# Reading a nanobody interface on regulator of ribonuclease activity B

Target, regulator of ribonuclease activity B from Balneolaceae: MKRSENINQEVVNNITRFGGDLDEERPVDFFLYFPSEYAAVQVEVELINLRFYTEVRYDELTEDWGLFANKKMNVTTERLEDIGNWMEQLANKYGGQYDGWGTVI

Starting nanobody: QVQLVESGGGLVQAGGSLRLSCAASGFLSNVILMGWYRQAPGKEREFVAAIRRRAGNTYYADSVKGRFTISRDNAKNTVYLQMNSLKPEDTAVYYCAVRDGPSSTTGEDYYYWGQGTQVTVSS

Folding the sequences together gives this model.
């Protein structure tokens, strides 16, 4: 079992545990981090074109640039693994990294 | 829903070691910066160390670099702070802190705090 799959399954399990319905779409936040604002904005433009709502801001604690992206979707471990893989590849293209996802109930 | 359980504090002589633990549960996110802050009497709470739970990046205050090591056990949702070469100035209440990224695009950080554990370093 992949390490990222375990982490994704943990969050999916918590959604159900706290009364969420995995059959309904829900807002999902995705988190990426970059060494520069320029890099974050390059990825932001691509995500906006894919209909994500986005925000870029500096993280003073970790001294890097965060890109937050939101889209409504059904949550499954497989879907979140697939999205995470391509977000990681996109982030790595600009020297950044994908750091995961979260949602609300 | 989010729960934090801290342990590992105590009294130790200078030069000694302690290991703090913080178990966290109930998150609807795997984008979590977990770490430790400390507050000495009469001083403001200050950052000590943090780790990105998924990515694994670590961050340290200059005053603890080389002496403290933060690590994680994702299977147990637990973060550890190994504190070596302790000095009297490390005496403080140590708080586990979890920064869960915003569920919206507002960018405001959400912090969850433990109750704190006392670390006392005698000379």
């Amino acid at each position: 079992m992949k390490r990222s799959e375990n982490i994704n399954q943990e969050v999916v399990n918590n959604i159900t545990r706290f009364g969420g319905d995995l059959d309904e779409e829900r807002p999902v936040d995705f988190f990426l981090y970059f060494p520069s604002e320029y890099a974050a904005v390059q990825v932001e433009v691509e995500l906006i074109n894919l209909r994500f709502y986005t925000e870029v801001r500096y993280d003073e604690l970790t001294e890097d640039w965060g890109l937050f992206a939101n889209k409504k979707m059904n949550v499954t471990t497989e879907r979140l693994e697939d999205i995470g893989n391509w977000m990681e590849q996109l982030a790595n293209k600009y020297g950044g990294q994908y750091d995961g996802w979260g949602t609300v109930i | 829903q989010v729960q934090l359980v801290e342990s590992g504090g105590g009294l130790v002589q200078a030069g000694g070691s302690l290991r703090l633990s913080c178990a966290a549960s109930g998150f609807l996110s795997n984008v979590i910066l977990m770490g430790w802050y400390r507050q000495a009497p009469g001083k403001e709470r200050e950052f000590v160390a943090a780790i990105r739970r998924r990515a694994g990046n670590t961050y340290y205050a200059d005053s603890v670099k080389g002496r403290f090591t933060i690590s994680r056990d994702n299977a147990k949702n637990t973060v550890y702070l190994q504190m070596n070469s302790l000095k009297p100035e490390d005496t403080a209440v140590y708080y586990c802190a979890v920064r869960d990224g915003p569920s919206s695009t507002t960018g405001e950080d959400y912090y969850y705090w433990g109750q704190g554990t006392q670390v006392t370093v005698s000379s």

The site spans a target helix carrying I7, V11 and N14, strands carrying F31, R57, D59, F68 and W101, and neighbouring loops. Numbering runs sequentially along each chain rather than following an antibody scheme, and mutations always belong to the binder. Every structure and every effect on binding here is computed, not measured. Each design is made from the running best and compared with it, beginning with the starting nanobody.

## CDR2 and CDR3 on the target surface

Q: What do R53K and R99Y together do to predicted affinity?

A: They reduce it sharply. Beforehand, binder R53 in CDR2 forms a salt bridge with target E10, and binder R99 in CDR3 forms one with target D59. Tyrosine cannot supply that charge, but the variant has no reliable pose, so its contacts cannot explain the loss. Both mutations are dropped.

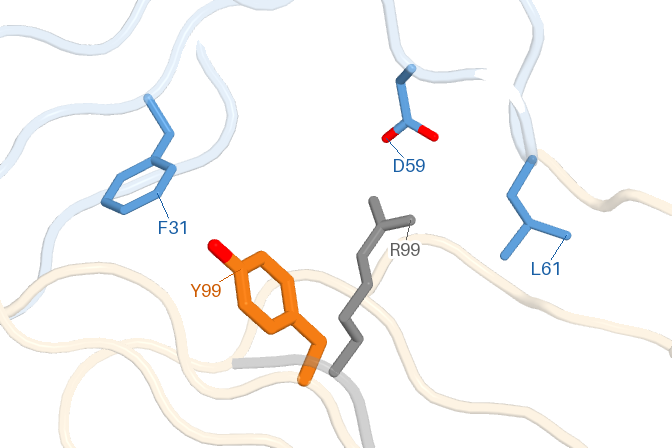
R99Y near target F31, D59 and L61, with the variant laid onto the earlier pose, the old side chain gray, the new one orange and target residues blue. In every panel, a dashed line is a polar contact in that particular model; the description keeps to bonds found in a majority of the models.

Q: How does predicted binding respond to P102W with S103R in CDR3?

A: It improves greatly. Proline touches target F31, whereas tryptophan spreads across F31, Y33, R57, G66 and F68 and hydrogen-bonds to Y33. Arginine replaces a serine with no lasting contact, pairing with target E55 and lying against F68. Added burial and charge pairing probably both help. This design becomes the running best.

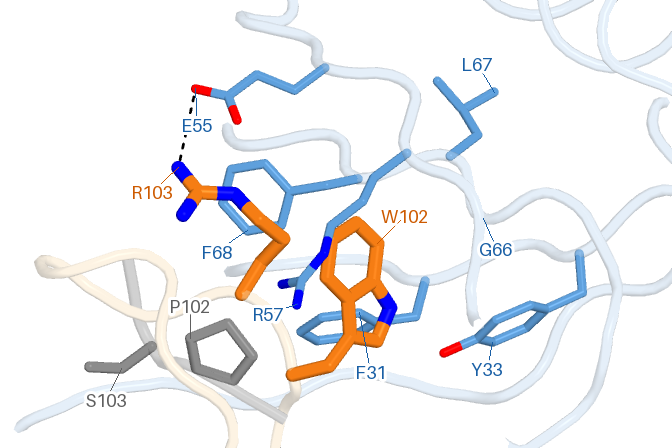
P102W and S103R among target F31, Y33, E55, R57 and F68, with the old binder laid onto the new pose.

## CDR1 and the adjoining loops

Q: Is the design with N30S and N57Q predicted to bind more poorly than the running best?

A: No, it is predicted to bind more strongly. In CDR1, serine keeps the asparagine's packing on target I7 and hydrogen bonds to the W101 backbone, while giving up N8 and V11. In CDR2, glutamine loses a hydrogen bond to target Q97 and only grazes Y33. These contacts do not explain the gain. Both mutations are carried forward.

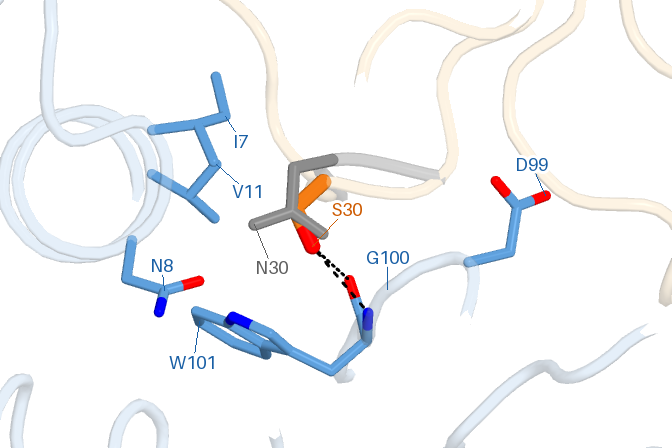
N30S beside target I7, N8, V11 and W101.

Q: Does V31L weaken or strengthen the modelled association?

A: It strengthens it. Valine in CDR1 rests on target F31, G100 and W101, while leucine rests on I7. Binder F27 also gains packing against target E10 and V11, suggesting that the longer side chain seats the loop better on the helix. This is the new running best.

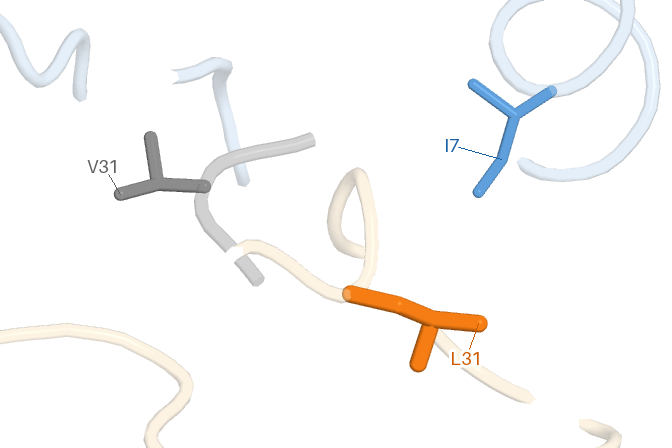
V31L beside target I7, with the old binder laid onto the new pose.

Q: What do A55Y and S104H do to predicted affinity?

A: They leave it about the same. In CDR2, alanine only brushes target Y33, while tyrosine hydrogen-bonds to E88 and packs against E88 and Q97. In CDR3, histidine trades a backbone hydrogen bond to target E55 for packing on Y53, E55 and F68. The extra contact brings no clear benefit, and neither mutation is kept.

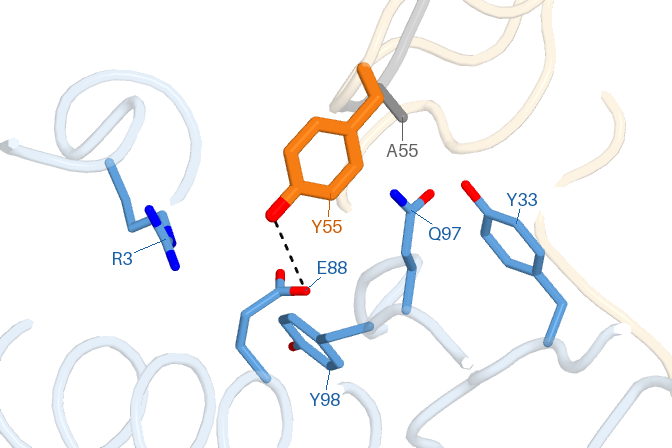
A55Y near target Y33, E88, Q97 and Y98.

Q: How would you characterise predicted binding with S30Q and R103I?

A: It is impaired. Glutamine preserves serine's hydrogen bonds to target W101 and adds one to N8. Isoleucine loses the arginine's packing on target F68 and its salt bridge, which in the running best is with D29. That loss is a plausible cause, though the mutations are not separated. Both are dropped.

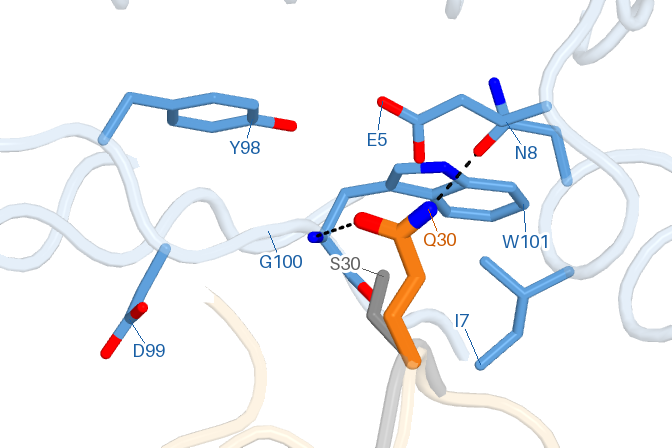
S30Q beside target I7, N8, G100 and W101.

Q: Is the L28K design expected to bind more poorly than the running best?

A: Yes, much more poorly. This CDR1 leucine nestles among target N14, I15, V104 and I105, its backbone hydrogen-bonded to that of T103. Lysine touches only F18 and I105, and binder F27 loses its packing on the helix. A charged tip probably suits this largely nonpolar pocket badly. Leucine stays.

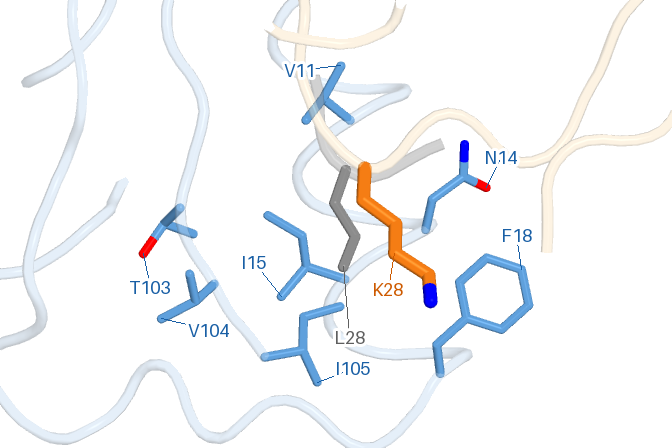
L28K near target N14, I15, F18, V104 and I105.

## Contacts along the helix and strands

Q: Do G26T and D109L weaken or strengthen the modelled association?

A: They weaken it considerably. Threonine in CDR1 packs against target N14 and F18, which glycine only skims, but binder F27 loses its packing on I7, E10 and V11. In CDR3, leucine cannot replace aspartate's salt bridge with target R57. Either disruption could matter, and neither mutation is kept.

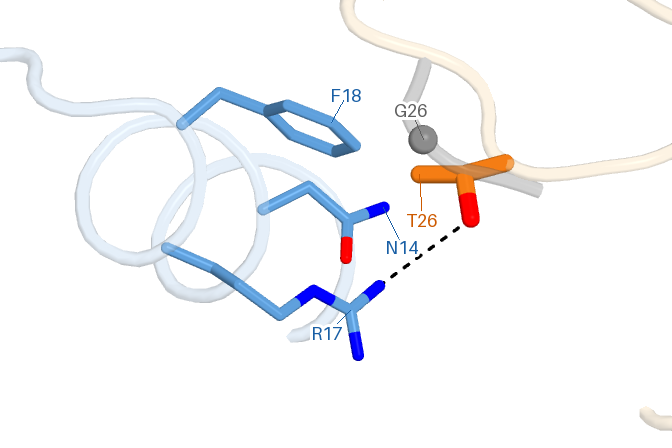
G26T beside target N14, R17 and F18.

Q: What does R99L do to predicted affinity?

A: It reduces it sharply. The CDR3 arginine pairs with target D59, despite lying near the like-charged R57. Leucine offers only packing on target L61, and binder L31 loses contact with I7. Because this mutation stands alone, it suggests that the salt bridge outweighs any nearby repulsion. Arginine stays.

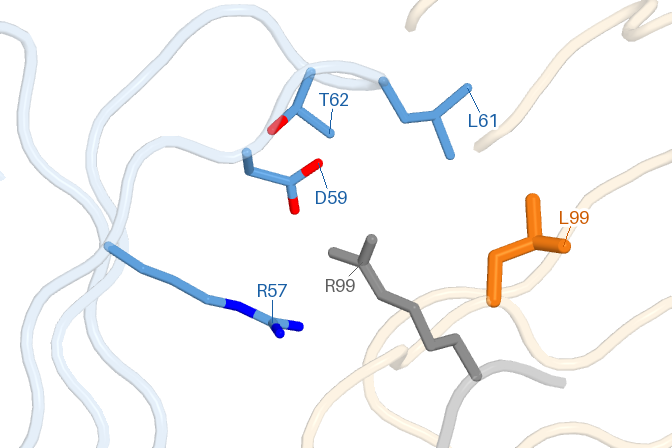
R99L near target R57, D59, L61 and T62.

Q: How does predicted binding respond to S29E with G101H?

A: It is badly impaired. Both original residues have little target contact. Glutamate in CDR1 gains a salt bridge with target R3 and packing on I7 and W101, while histidine in CDR3 meets F31. However, the pose shifts, and binder F27 and L28 lose contacts with target N14. The larger side chains may displace the binder, and both are dropped.

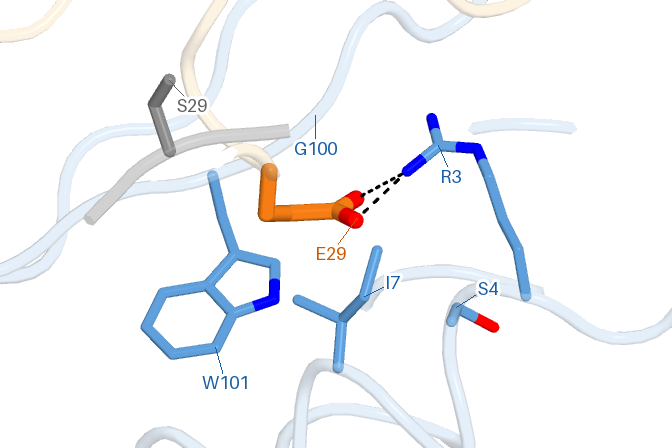
S29E near target R3, I7 and W101, with the old binder laid onto the new pose.

Q: Is the design with S30R and D109E predicted to bind more poorly than the running best?

A: Yes, by a wide margin. Arginine finds target D29 but gives up serine's hydrogen bonds to W101, and binder F27 and L31 lose contact with I7. Glutamate keeps aspartate's charge yet loses the salt bridge to target R57, so that pairing may depend on side-chain length. Neither mutation is kept.

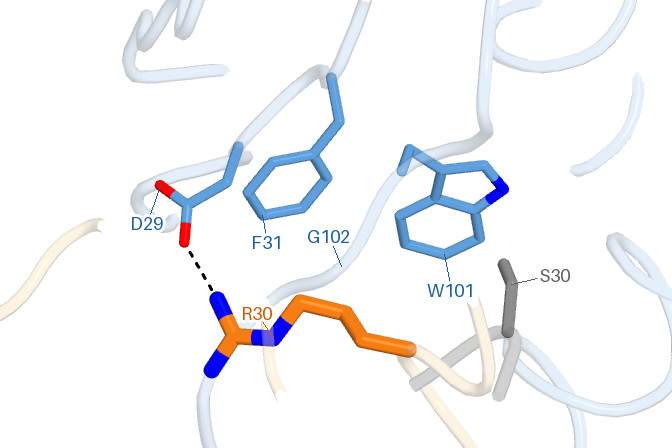
S30R near target D29, F31 and W101, with the old binder laid onto the new pose.

Q: Do L31V and G101D weaken or strengthen the modelled association?

A: They weaken it greatly. Valine returns from target I7 to F31, G100 and W101, reversing an earlier gain, and binder F27 loses I7 and V11. Aspartate replaces a glycine that hardly contacts the target and sits near target D59, where like charges probably repel. Both mutations are dropped.

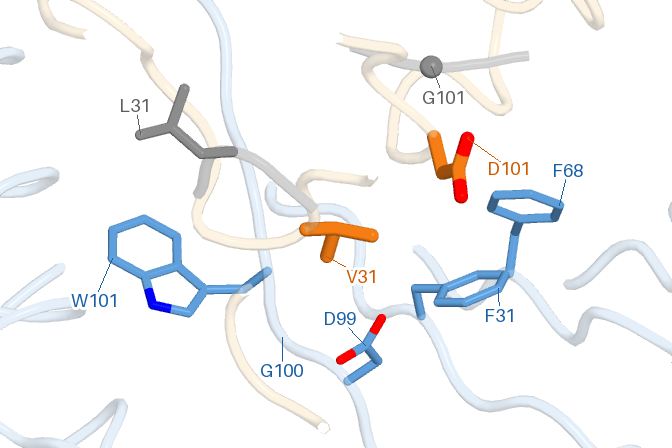
L31V and G101D near target F31, F68, G100 and W101, with the old binder laid onto the new pose.

Q: What do S29N and S30A do to predicted affinity?

A: They reduce it. Asparagine at binder position 29 remains as marginal a contact as serine. Alanine at 30 keeps the backbone pairing with target W101 but loses the side-chain hydrogen bond and the packing on I7. The missing hydroxyl may account for part of this result. Both serines stay.

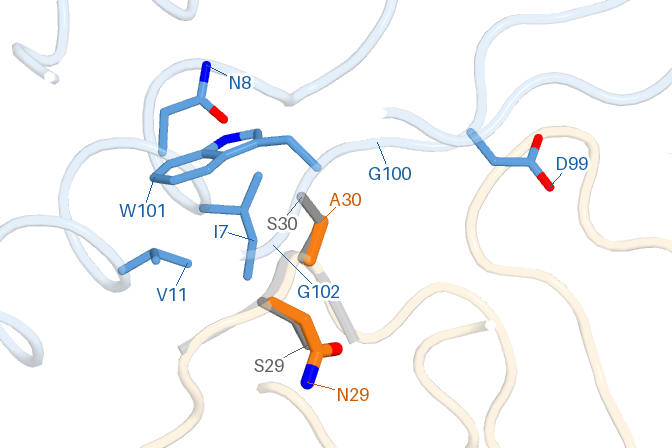
S30A and S29N beside target I7, V11, W101 and G102.

## The sheet face and the CDR1 groove

Q: How would you characterise predicted binding with Y59D and S104R?

A: It is severely impaired. The CDR2 tyrosine packs against target T62, whereas aspartate only grazes L61. Arginine in CDR3 exchanges a backbone hydrogen bond to target E55 for packing on Y53 and F68. The design with S104H tolerates a similar exchange, which points tentatively to the lost tyrosine. Neither mutation is kept.

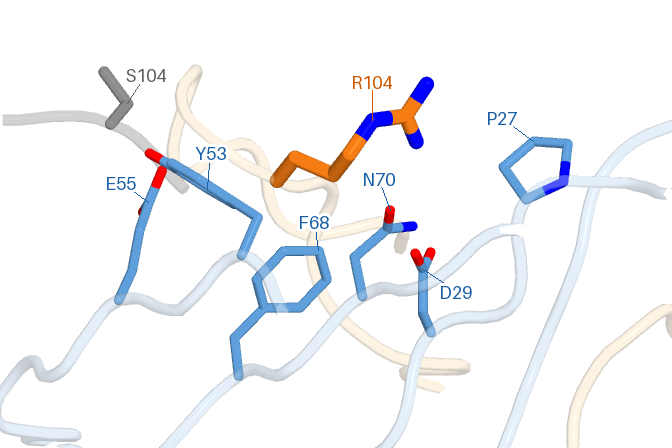
S104R near target Y53, E55 and F68, with the old binder laid onto the new pose.

Q: Is the design with S29L and R52Q expected to bind more poorly than the running best?

A: Yes, far more poorly. Binder S29 has little contact, but R52 in CDR2 bridges target D64 and D99, hydrogen-bonds to T62 and packs against Y33. Neutral glutamine cannot form those salt bridges. No dependable pose emerges, however, so the cause remains uncertain. Both mutations are dropped.

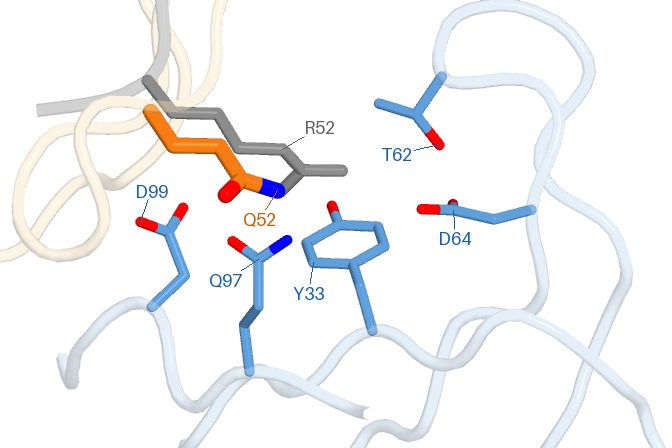
R52Q near target Y33, T62, D64 and D99.

Q: Do Q57N and W102F weaken or strengthen the modelled association?

A: They do neither to any clear degree. Both amides at binder position 57 only brush target Y33. Phenylalanine keeps tryptophan's packing on target E55, V56, R57, G66 and F68, though it loses F31 and L67. A smaller aromatic ring seems adequate here. The running best is unchanged.

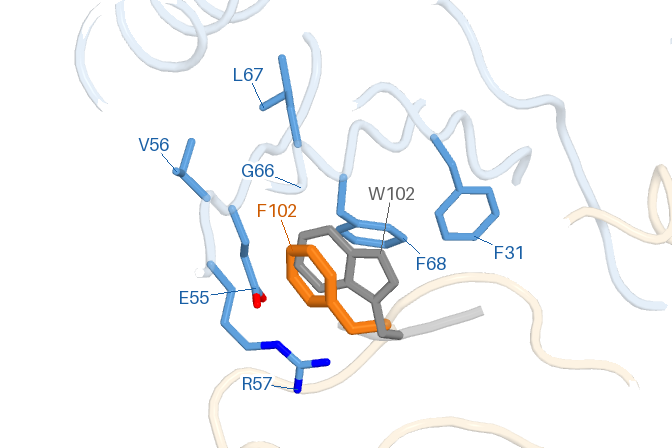
W102F among target F31, E55, R57, G66 and F68.

Q: What does L28Y do to predicted affinity?

A: It reduces it sharply. Tyrosine retains leucine's contacts with target N14, I15 and I105 and the backbone bond to T103, but touches F18 instead of V104. That modest change does not readily explain so large a loss, though the bulky ring may fit the pocket poorly. Leucine stays.

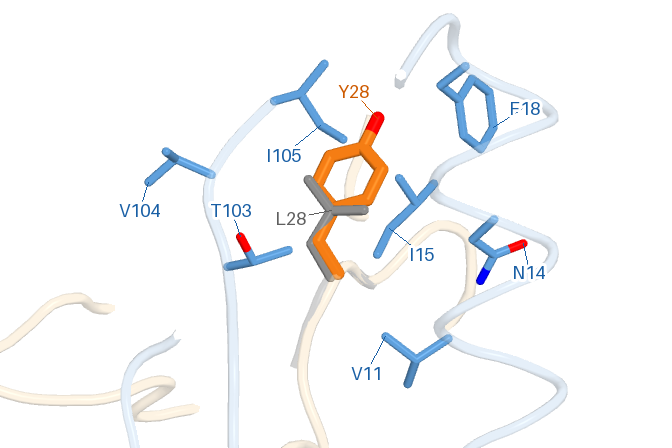
L28Y among target N14, I15, F18, V104 and I105.

Q: How does predicted binding respond to S30L with T105I?

A: It is impaired. Leucine adds packing on target G100 and W101 but lacks serine's side-chain hydrogen bond to the W101 backbone. In CDR3, threonine only skims target E55 and isoleucine makes no lasting contact. Added nonpolar surface apparently fails to compensate, and both mutations are dropped.

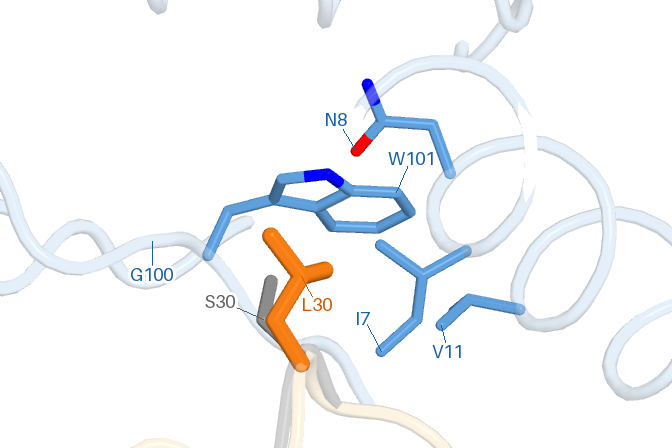
S30L beside target I7, G100 and W101.

Q: Is the L28R design predicted to bind more poorly than the running best?

A: Yes, it is predicted to be weaker. Arginine keeps the backbone bond to target T103 and packing on I105, but loses leucine's contacts with N14, I15 and V104. Together with lysine and tyrosine, it suggests that this pocket prefers a compact, nonpolar side chain. Leucine stays.

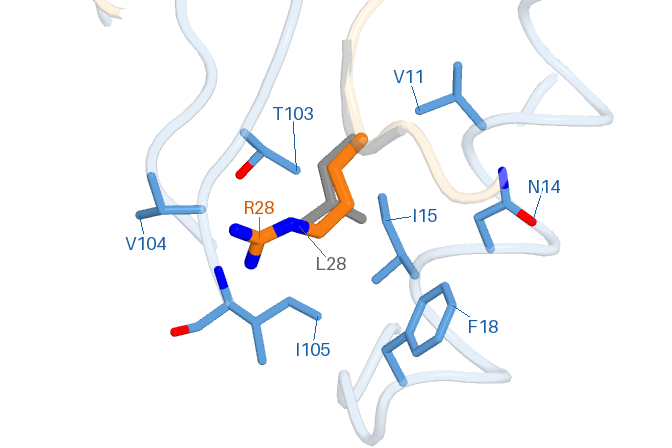
L28R near target N14, I15, T103, V104 and I105.

## The whole interface

The best design overall carries N30S, V31L, N57Q, P102W and S103R. It is predicted to bind far better than the starting nanobody, with a confidently modelled interface.

Final sequence: QVQLVESGGGLVQAGGSLRLSCAASGFLSSLILMGWYRQAPGKEREFVAAIRRRAGQTYYADSVKGRFTISRDNAKNTVYLQMNSLKPEDTAVYYCAVRDGWRSTTGEDYYYWGQGTQVTVSS

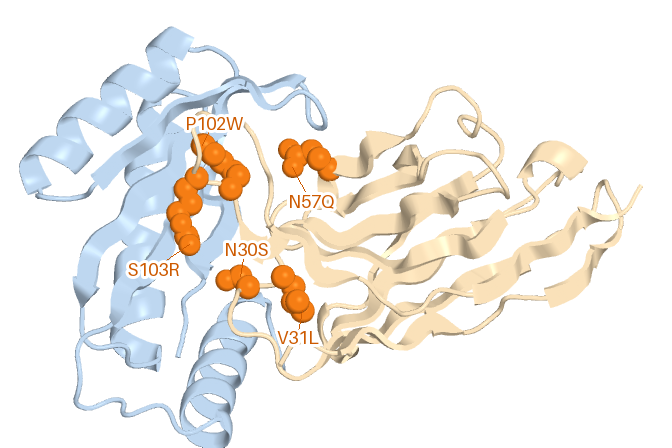
The whole final complex, with the target pale blue, the binder pale orange and side chains that differ from the start as orange spheres.

In CDR1, the predictions favor leucine at binder position 28 in the pocket by target I15 and V104, and leucine at 31 against target I7, with binder F27 lying along the helix. They favor serine at 30, small and able to hydrogen-bond to the target W101 backbone, although every alternative comes with a second mutation.

In CDR3, they favor an aromatic ring at 102 over target G66 and F68, and arginine at 99 facing target D59. Evidence from paired mutations also supports binder R103 near target D29 and F68, and binder D109 against target R57. In CDR2, it supports binder R52 between target D64 and D99, and binder Y59 on target T62.

The predictions disfavor charged or bulky residues at binder position 28 and the loss of those salt bridges. More tentatively, they disfavor enlarging binder G26, S29 or G101, and placing an acid near target D59. Above all, they favor keeping CDR1 seated on the helix and CDR3 on the sheet over simply adding contacts.